Client: The target is the UPF0102 protein Nmul_A0195 from Nitrosospira multiformis, and the site spans a helix and nearby loops and strands. The binder is an antibody Fv.

Target sequence: MTLRLKGNQAERYAEAFLAGHRLVLVQRNYRCRFGEIDLIMRDGETLVFVEVRMRTNRNFGDAGSSITLSKQRKVVRAARHYLLSLRTEPCCRFDAVLLSGNEGRDIEWIRNAFDVNYS

Starting design: VH: QVQLQQSGPRLVRPSQTLSLTCAISGDSISSRGYMWSWIRQSPSRGLEWLGRTYYISGAGDKYAVSVESRITVNPDTSRNQFTLQLNSVTPEDTALYYCARLRETELLEYYPDYWGQGTLVTVSS VL: QSALTQPASVSGSPGQSITISCTGTSSDVRGENAVHWYQQHPDKAPKVLLYEDSKRPSGVSSRFSGSKSGNTASLTISGLQAEDQADYHCQSLLKLTTPVFGGGTKLTVL

Co-folded model of the target and the binder:
């Protein structure tokens, strides 16, 4: 019998994985009227907005990197809303953590997953 | 319709505090979708954003890194105005100072859509 | 130096079309950030000419148009008129939220 991670379990798994790579948690599940951010982490002085995705197959290629433009826009809006509360703006990036396979054993961390400068 | 009227001194000595006021007419400082900002202009640096505030004091304040240690922008909702204080000025702070209203976009960006008339402030001994 | 680069000056004759460019020069100027344009006549405050890359406020002539491709935004003025002689500034965001202006372009109408 194959078990799938629940959404909140996947986010905790991703958090622990990133902490193991020396990222420090800032906030979980930031929500506002414009969207939501699964994890906000700090990598040194850089603020990292993390999208956590659970995939049902083990394809890590282009399918793993294809977060829709609509979802990307919502995450960017939520990040801007979060940043409005800061007196100075740190350097920022958008990462994705993709969990796949049974029980999320396959983890892919994609740095700069939302780089729309390629558009 | 919306007008931003600036007031304040035009000459400030080095090491003193530059204080300017921007009075808003034709709209309320508390109108939804706006923030309030100061921008300066000089021949050497062009237009330079300095900082912004929201009508709720302490909420949404953000300052340019170059002046962050010396600047405060404050709302005064009871008078429908906001202020700039720039401490410890030097001759490099000589510029034409503008207040501006920042308008919210659909993607939650803010841009100056109405500007005050400008106040030329000279910092000199 | 500004994170947005504009030509220092451009010129044109009445009736011609001209284009003013605005190019992000820092990795912190993201392509998805909107670009806004301001017209500034001598001794006057800047006035919004275009916002969100290409939108015109009420009262701005359709002779003014904007576009953006990659890290470069363009302001095009068609049917150039003497009254168009002014400074033109582009503005975007550094990073995600911090306003940044280009150095400005002086347009001379010959």
């Amino acid at each position: 019998m194959t078990l799938r991670l629940k959404g909140n379990q996947a986010e905790r798994y991703a958090e622990a994985f990133l902490a193991g790579h020396r990222l420090v948690l800032v906030q979980r599940n930031y929500r506002c009227r414009f969207g939501e951010i699964d994890l906000i982490m700090r990598d040194g002085e850089t603020l990292v907005f993390v999208e956590v995705r659970m995939r049902t197959n083990r394809n890590f290629g282009d399918a793993g990197s294809s977060i829709t433009l609509s979802k990307q826009r919502k995450v960017v809006r939520a990040a801007r809303h979060y940043l409005l509360s800061l007196r100075t703006e740190p350097c920022c990036r958008f990462d994705a953590v993709l969990l796949s396979g049974n029980e999320g054993r396959d983890i892919e961390w994609i740095r700069n997953a939302f780089d729309v400068n390629y558009s | 319709q919306v007008q931003l009227q600036q007031s304040g001194p035009r000459l400030v000595r080095p090491s003193q505090t530059l204080s300017l006021t921007c009075a808003i007419s034709g709209d309320s400082i508390s109108s939804r979708g706006y923030m309030w900002s100061w921008i300066r202009q000089s021949p050497s640096r062009g237009l330079e954003w300095l900082g912004r505030t929201y009508y709720i004091s302490g909420a949404g304040d953000k300052y340019a890194v170059s002046v962050e240690s010396r600047i405060t922008v404050n709302p005064d909702t009871s008078r429908n105005q906001f202020t700039l204080q720039l401490n410890s000025v030097t001759p490099e702070d000589t510029a034409l100072y503008y207040c501006a209203r920042l308008r919210e976009t659909e993607l939650l960006e803010y841009y100056p859509d109405y500007w005050g008339q400008g106040t030329l402030v000279t910092v000199s001994s | 130096q500004s994170a947005l680069t504009q030509p220092a000056s451009v010129s044109g004759s009445p009736g011609q079309s001209i284009t003013i460019s605005c190019t992000g020069t820092s990795s912190d100027v993201r392509g998805e950030n909107a670009v806004h344009w301001y017209q500034q006549h001598p001794d006057k405050a800047p006035k919004v000419l275009l916002y969100e890359d290409s939108k015109r406020p009420s009262g701005v002539s359709s002779r003014f148009s904007g576009s953006k491709s990659g890290n470069t935004a363009s302001l095009t003025i068609s049917g150039l008129q003497a009254e168009d002689q002014a400074d033109y500034h582009c503005q975007s965001l550094l990073k995600l939220t911090t306003p940044v202006f280009g150095g400005g372009t002086k347009l001379t109408v010959l």

Consultant: All structures and outcomes here are computed predictions, not measurements. Numbering runs sequentially along each chain, not by an antibody scheme. Binder residues carry VH or VL, and unprefixed residues are the target's. Each trial is compared with the template, meaning the best design so far.

Client: Assess whether VL Arg30Ser damages binding to the target.

Consultant: It does; predicted binding suffers badly. VL Arg30, in CDR-L1, rests against the target's Phe94, and with serine there is no reliable bound arrangement. A short side chain may be unable to replace that contact.

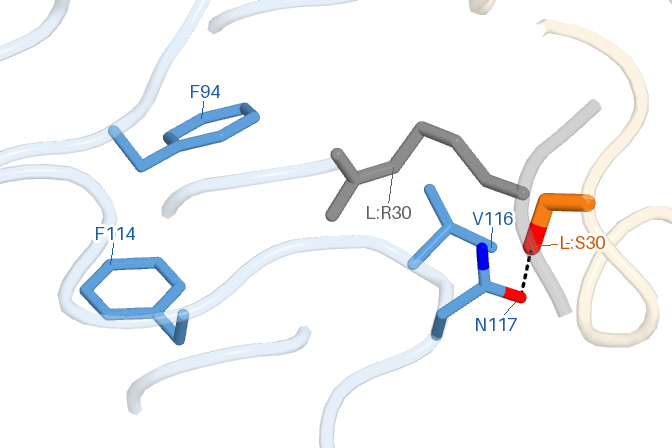
VL Arg30Ser near target Phe94, Phe114, Val116 and Asn117, with the old side chain gray, the new one orange and target residues blue. Each close-up shows one of several predicted models, with close polar atoms joined by dashes; the text counts only contacts that most of the models share.

Client: Would VL Leu93Glu disrupt binding?

Consultant: Yes, severe disruption is predicted. This CDR-L3 leucine only grazes Arg80, and the variant cannot be placed with confidence. So faint a contact doesn't explain the loss, though the leucine might support its own loop.

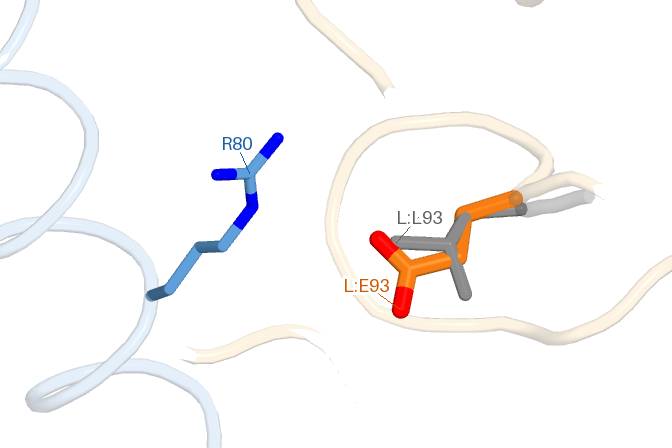
VL Leu93Glu beside target Arg80.

Client: Does VL Asn33Asp strengthen the binder's hold?

Consultant: No, modelled binding gets weaker. VL Asn33, in CDR-L1, hydrogen-bonds to Arg80. Aspartate could in principle form a salt bridge there, but the variant's placement is uncertain. An opposite charge alone seems insufficient.

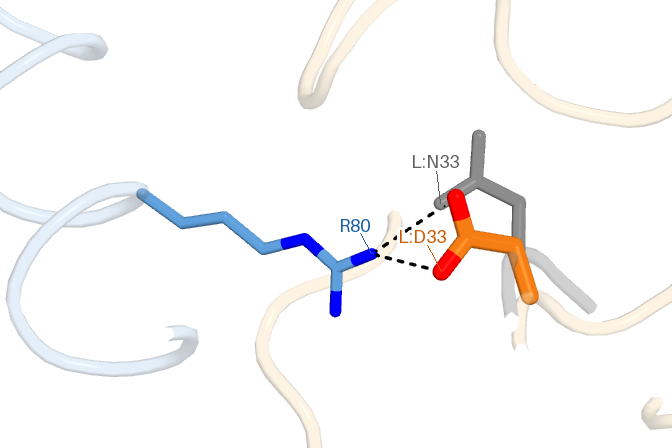
VL Asn33Asp beside target Arg80.

Client: Characterise the binding outcome of VL Asn33Trp.

Consultant: Impaired binding is predicted, again without a dependable complex. A bulky ring replaces the amide that bonds to Arg80. Since aspartate also fares worse, I infer that this position suits a small, neutral, polar group.

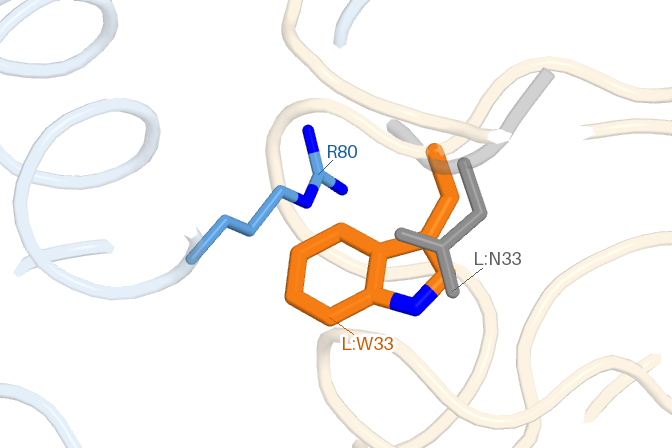
VL Asn33Trp beside target Arg80.

Client: Assess whether VL Thr97Asn harms binding.

Consultant: It does; computed binding falls sharply. In CDR-L3, VL Thr97 lies against Arg80, Leu83 and Glu89, and hydrogen-bonds to Glu89 through both backbone and side chain. The variant has no trustworthy placement. Asparagine is also polar, but probably cannot reproduce the fit of threonine's compact hydroxyl and methyl branches.

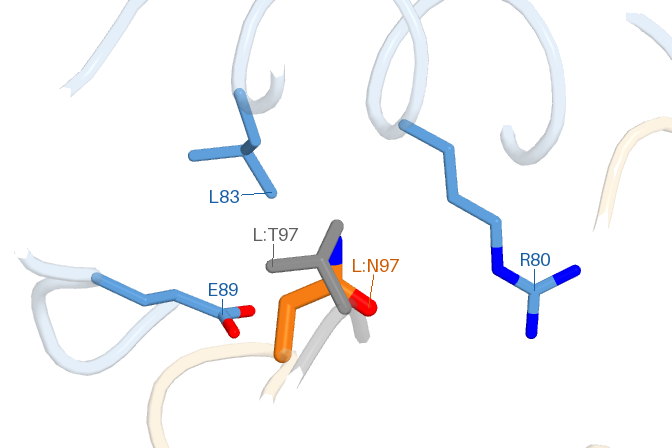
VL Thr97Asn laid onto the template's pose, with target Arg80, Leu83 and Glu89.

Client: Would VL Leu96Asn disrupt binding?

Consultant: Yes, it is expected to be heavily disrupted. This CDR-L3 leucine nestles against Leu83 and Phe94 while its backbone hydrogen-bonds to Arg80 and Glu89. No convincing complex emerges with asparagine, whose polar amide is likely a poor partner for that hydrophobic patch.

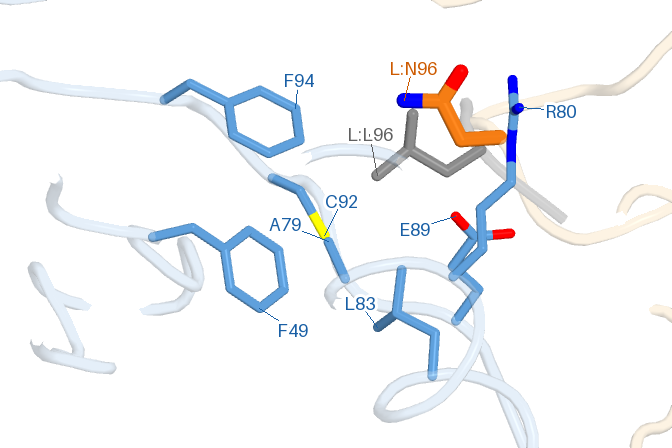
VL Leu96Asn laid onto the template's pose, with target Arg80, Leu83, Glu89 and Phe94.

Client: Does VL Glu32Leu strengthen the hold on the target?

Consultant: Yes, it greatly strengthens predicted binding, and this variant replaces the starting design as the template. The CDR-L1 glutamate only brushes Arg80, and the leucine only brushes Val116. Elsewhere, VH Leu108 gains contact with Arg77 and VL Leu96 with Cys92, while VL Arg30 leaves Phe94, so that contact is apparently dispensable here. Removing a charge near a hydrophobic surface may let the interface settle better, though the leucine's own contact hardly explains so large a gain.

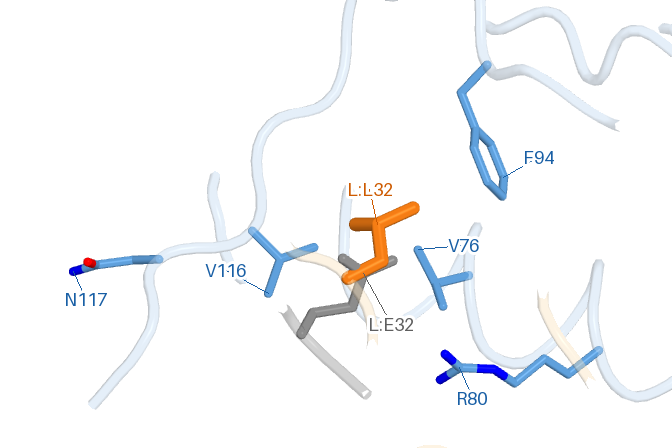
VL Glu32Leu among target Val76, Arg80, Phe94, Val116 and Asn117.

Client: Characterise the outcome of VL Asp28Trp.

Consultant: Predicted binding is essentially unchanged, so the template stays. The CDR-L1 aspartate skims Cys91, Cys92, Arg93 and Asn112, and tryptophan finds no lasting partner. VH Glu68 gains a salt bridge to Arg87 and VL Arg30 meets Tyr118, while packing lapses between VH Leu108 and Arg77 and between VL Thr97 and Glu89. These shifts may cancel out.

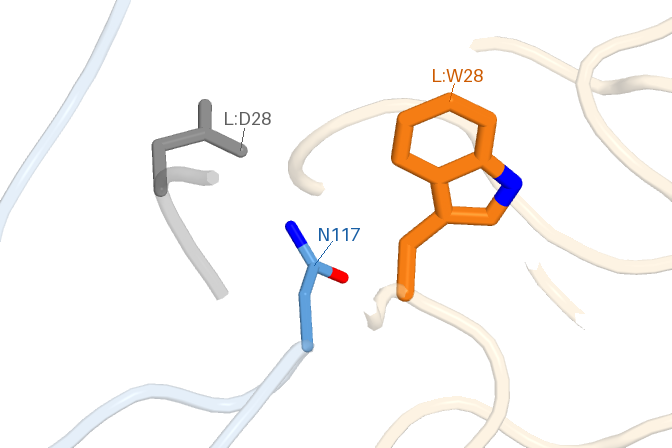
VL Asp28Trp near target Asn117, with the old binder laid onto the new pose.

Client: Assess whether VL Leu96Ile damages binding.

Consultant: It does; modelled binding suffers greatly. Yet isoleucine keeps the backbone hydrogen bonds, still touches Leu83, Cys92 and Phe94, and adds packing against Arg80. The contacts don't account for the drop. Branching closer to the backbone may strain the loop or spoil the fit.

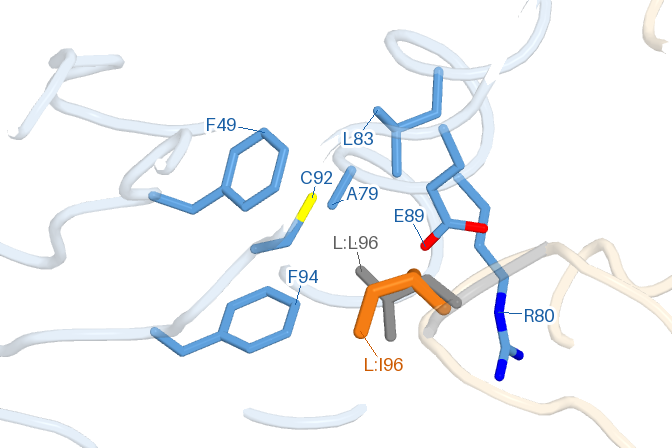
VL Leu96Ile among target Arg80, Leu83, Cys92 and Phe94.

Client: Would VL Asp28Thr disrupt binding?

Consultant: No, predicted binding looks undisturbed, and the template is kept. Threonine trades aspartate's glancing contacts for no persistent one, and VH Tyr63 stops leaning on Arg87. With tryptophan also tolerated, this position appears peripheral.

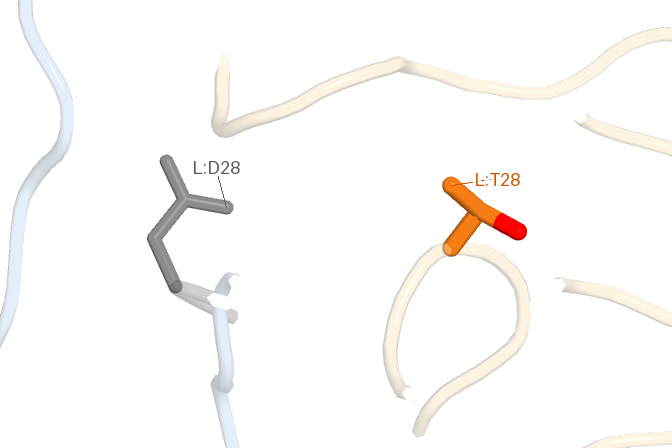
VL Asp28Thr with the old binder laid onto the new pose and no target residue close enough to draw.

Client: Does VH Leu108Glu tighten the binder's grip?

Consultant: No, computed binding gets much weaker. This CDR-H3 leucine sits against Phe34, Arg77, Arg80 and His81. Glutamate keeps Phe34 and Arg77, even forming a salt bridge to the latter, but loses Arg80 and His81. VH Leu107 also leaves Arg77, while VH Glu68 pairs with Arg87. The new salt bridges seemingly cannot repay the lost nonpolar packing.

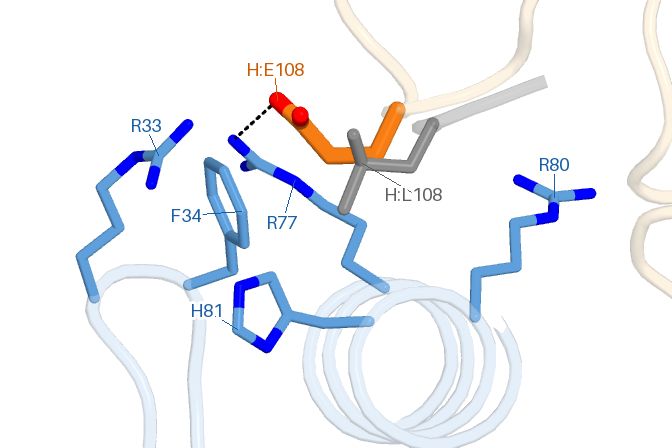
VH Leu108Glu among target Phe34, Arg77, Arg80 and His81.

Client: Characterise the binding outcome of VL Leu96Tyr.

Consultant: Binding is impaired in the prediction. Tyrosine retains the backbone bonds and the contacts with Cys92 and Phe94, but loses Leu83. Its neighbours shift: VH Leu108 and VL Thr97 gain Leu84 while losing Arg77 and Arg80 respectively, and VH Met35 loses Leu84. Together, asparagine, isoleucine and tyrosine suggest that this spot needs leucine's shape as well as its hydrophobicity.

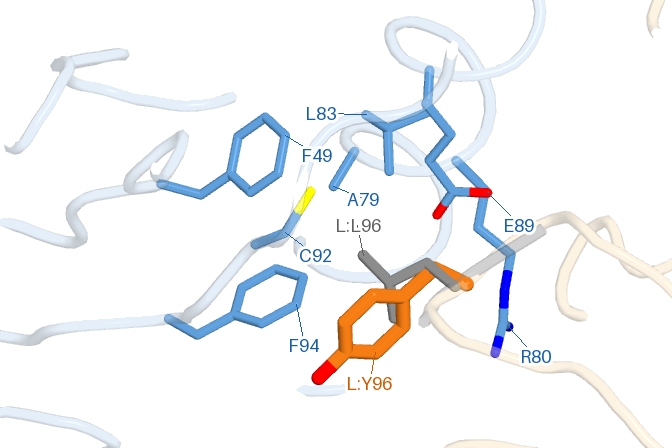
VL Leu96Tyr among target Arg80, Leu83, Cys92 and Phe94.

Client: Assess whether VH Gly60Ile damages binding.

Consultant: It doesn't; predicted binding improves, and the change joins the template. The CDR-H2 glycine scarcely reaches Leu84, whereas isoleucine lies along Ser85, Leu86 and Arg87. VL Arg30 also gains a salt bridge to Asp115. On the other hand, VH Tyr63 loses its packing against Arg87, and VH Arg32 approaches the like-charged target Arg33. Covering more of the target's surface plausibly outweighs those costs.

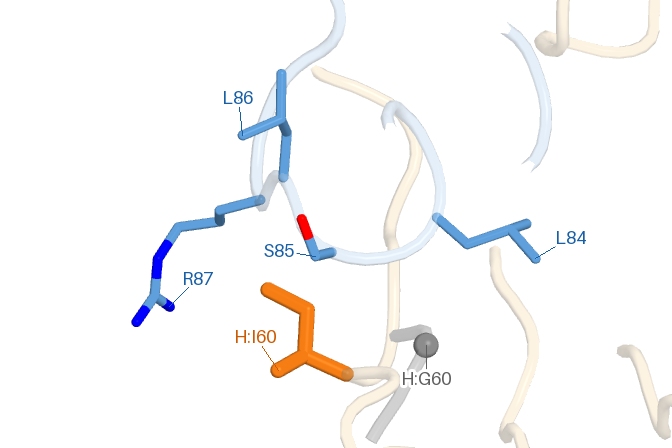
VH Gly60Ile beside target Leu84, Ser85, Leu86 and Arg87.

Client: Would VH Arg52Met disrupt binding?

Consultant: No, modelled binding is about the same, and the change is not carried forward. Both side chains at this CDR-H2 position make only marginal contact with Leu84, so the charge seems to matter little.

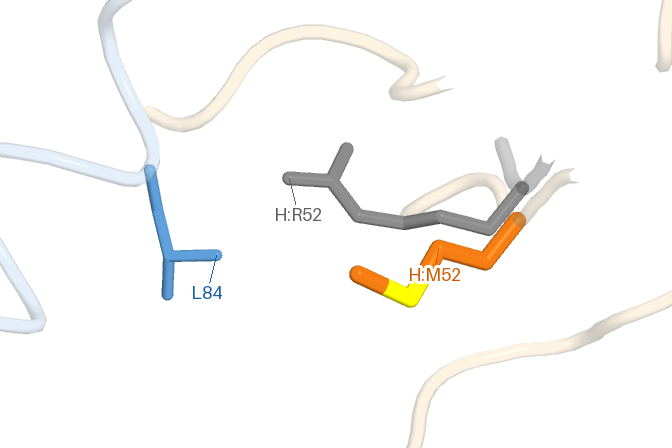
VH Arg52Met beside target Leu84.

Client: Does VL Gly31Leu strengthen how the binder holds on?

Consultant: Yes, predicted binding is stronger, and this becomes the template. In CDR-L1, glycine lightly touches Val116 and Tyr118, and leucine is just as tentative with Val116 and Asn117. The gain may be indirect: VH Thr105 now rests on Tyr118, VH Glu109 hydrogen-bonds to it, and VH Lys62 meets Leu84. Meanwhile, VL Arg30 loses its salt bridge to Asp115, VH Leu107 leaves Arg77, and VL Thr97 leaves Arg80.

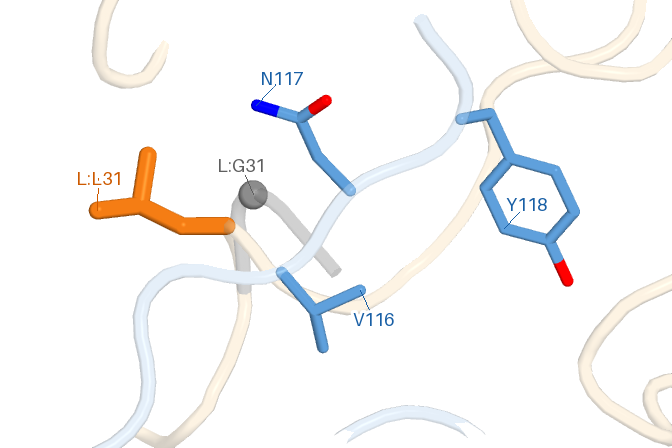
VL Gly31Leu near target Val116, Asn117 and Tyr118.

Client: Which design is best overall?

Consultant: The one carrying VL Glu32Leu + VH Gly60Ile + VL Gly31Leu. It is predicted to bind far better than the start, with a confidently modelled interface.

Final design: VH: QVQLQQSGPRLVRPSQTLSLTCAISGDSISSRGYMWSWIRQSPSRGLEWLGRTYYISGAIDKYAVSVESRITVNPDTSRNQFTLQLNSVTPEDTALYYCARLRETELLEYYPDYWGQGTLVTVSS VL: QSALTQPASVSGSPGQSITISCTGTSSDVRLLNAVHWYQQHPDKAPKVLLYEDSKRPSGVSSRFSGSKSGNTASLTISGLQAEDQADYHCQSLLKLTTPVFGGGTKLTVL

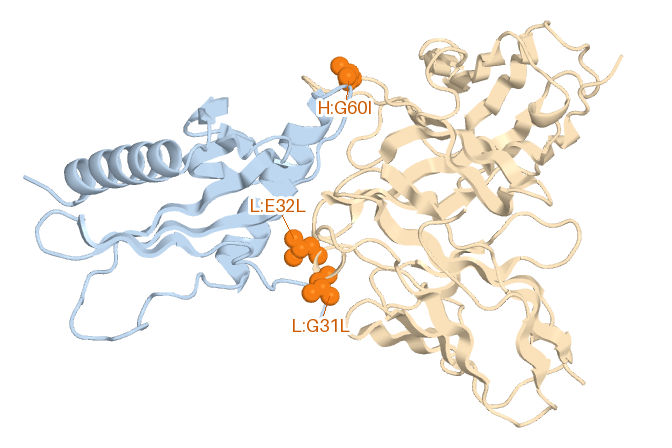
The whole final complex, with the target pale blue, the binder pale orange and side chains that differ from the start as orange spheres.

Client: What does this target want from a binder?

Consultant: The predictions favor closely fitted leucines: VL Leu96 against Leu83, Cys92 and Phe94, and VH Leu108 against Phe34, Arg77, Arg80 and His81. Around them, they favor compact polar groups, with VL Thr97 bonding to Glu89 and VL Asn33 to Arg80. VH Glu109 also pairs with Arg80, and CDR-H3 gathers around Tyr118, though no trial alters the residues making those contacts.

At the edges, they favor aliphatic side chains: VH Ile60 along Ser85 to Arg87, VL Leu32 by Phe94 and Val116, and VL Leu31 beside it. They also favor keeping VL Arg30 and VL Leu93, for less clear reasons, while VL Asp28 and VH Arg52 tolerate the changes tried. They argue against adding acids merely because target arginines are near, against bulk at VL Asn33, and against assuming that even isoleucine can stand in for a well-fitted leucine.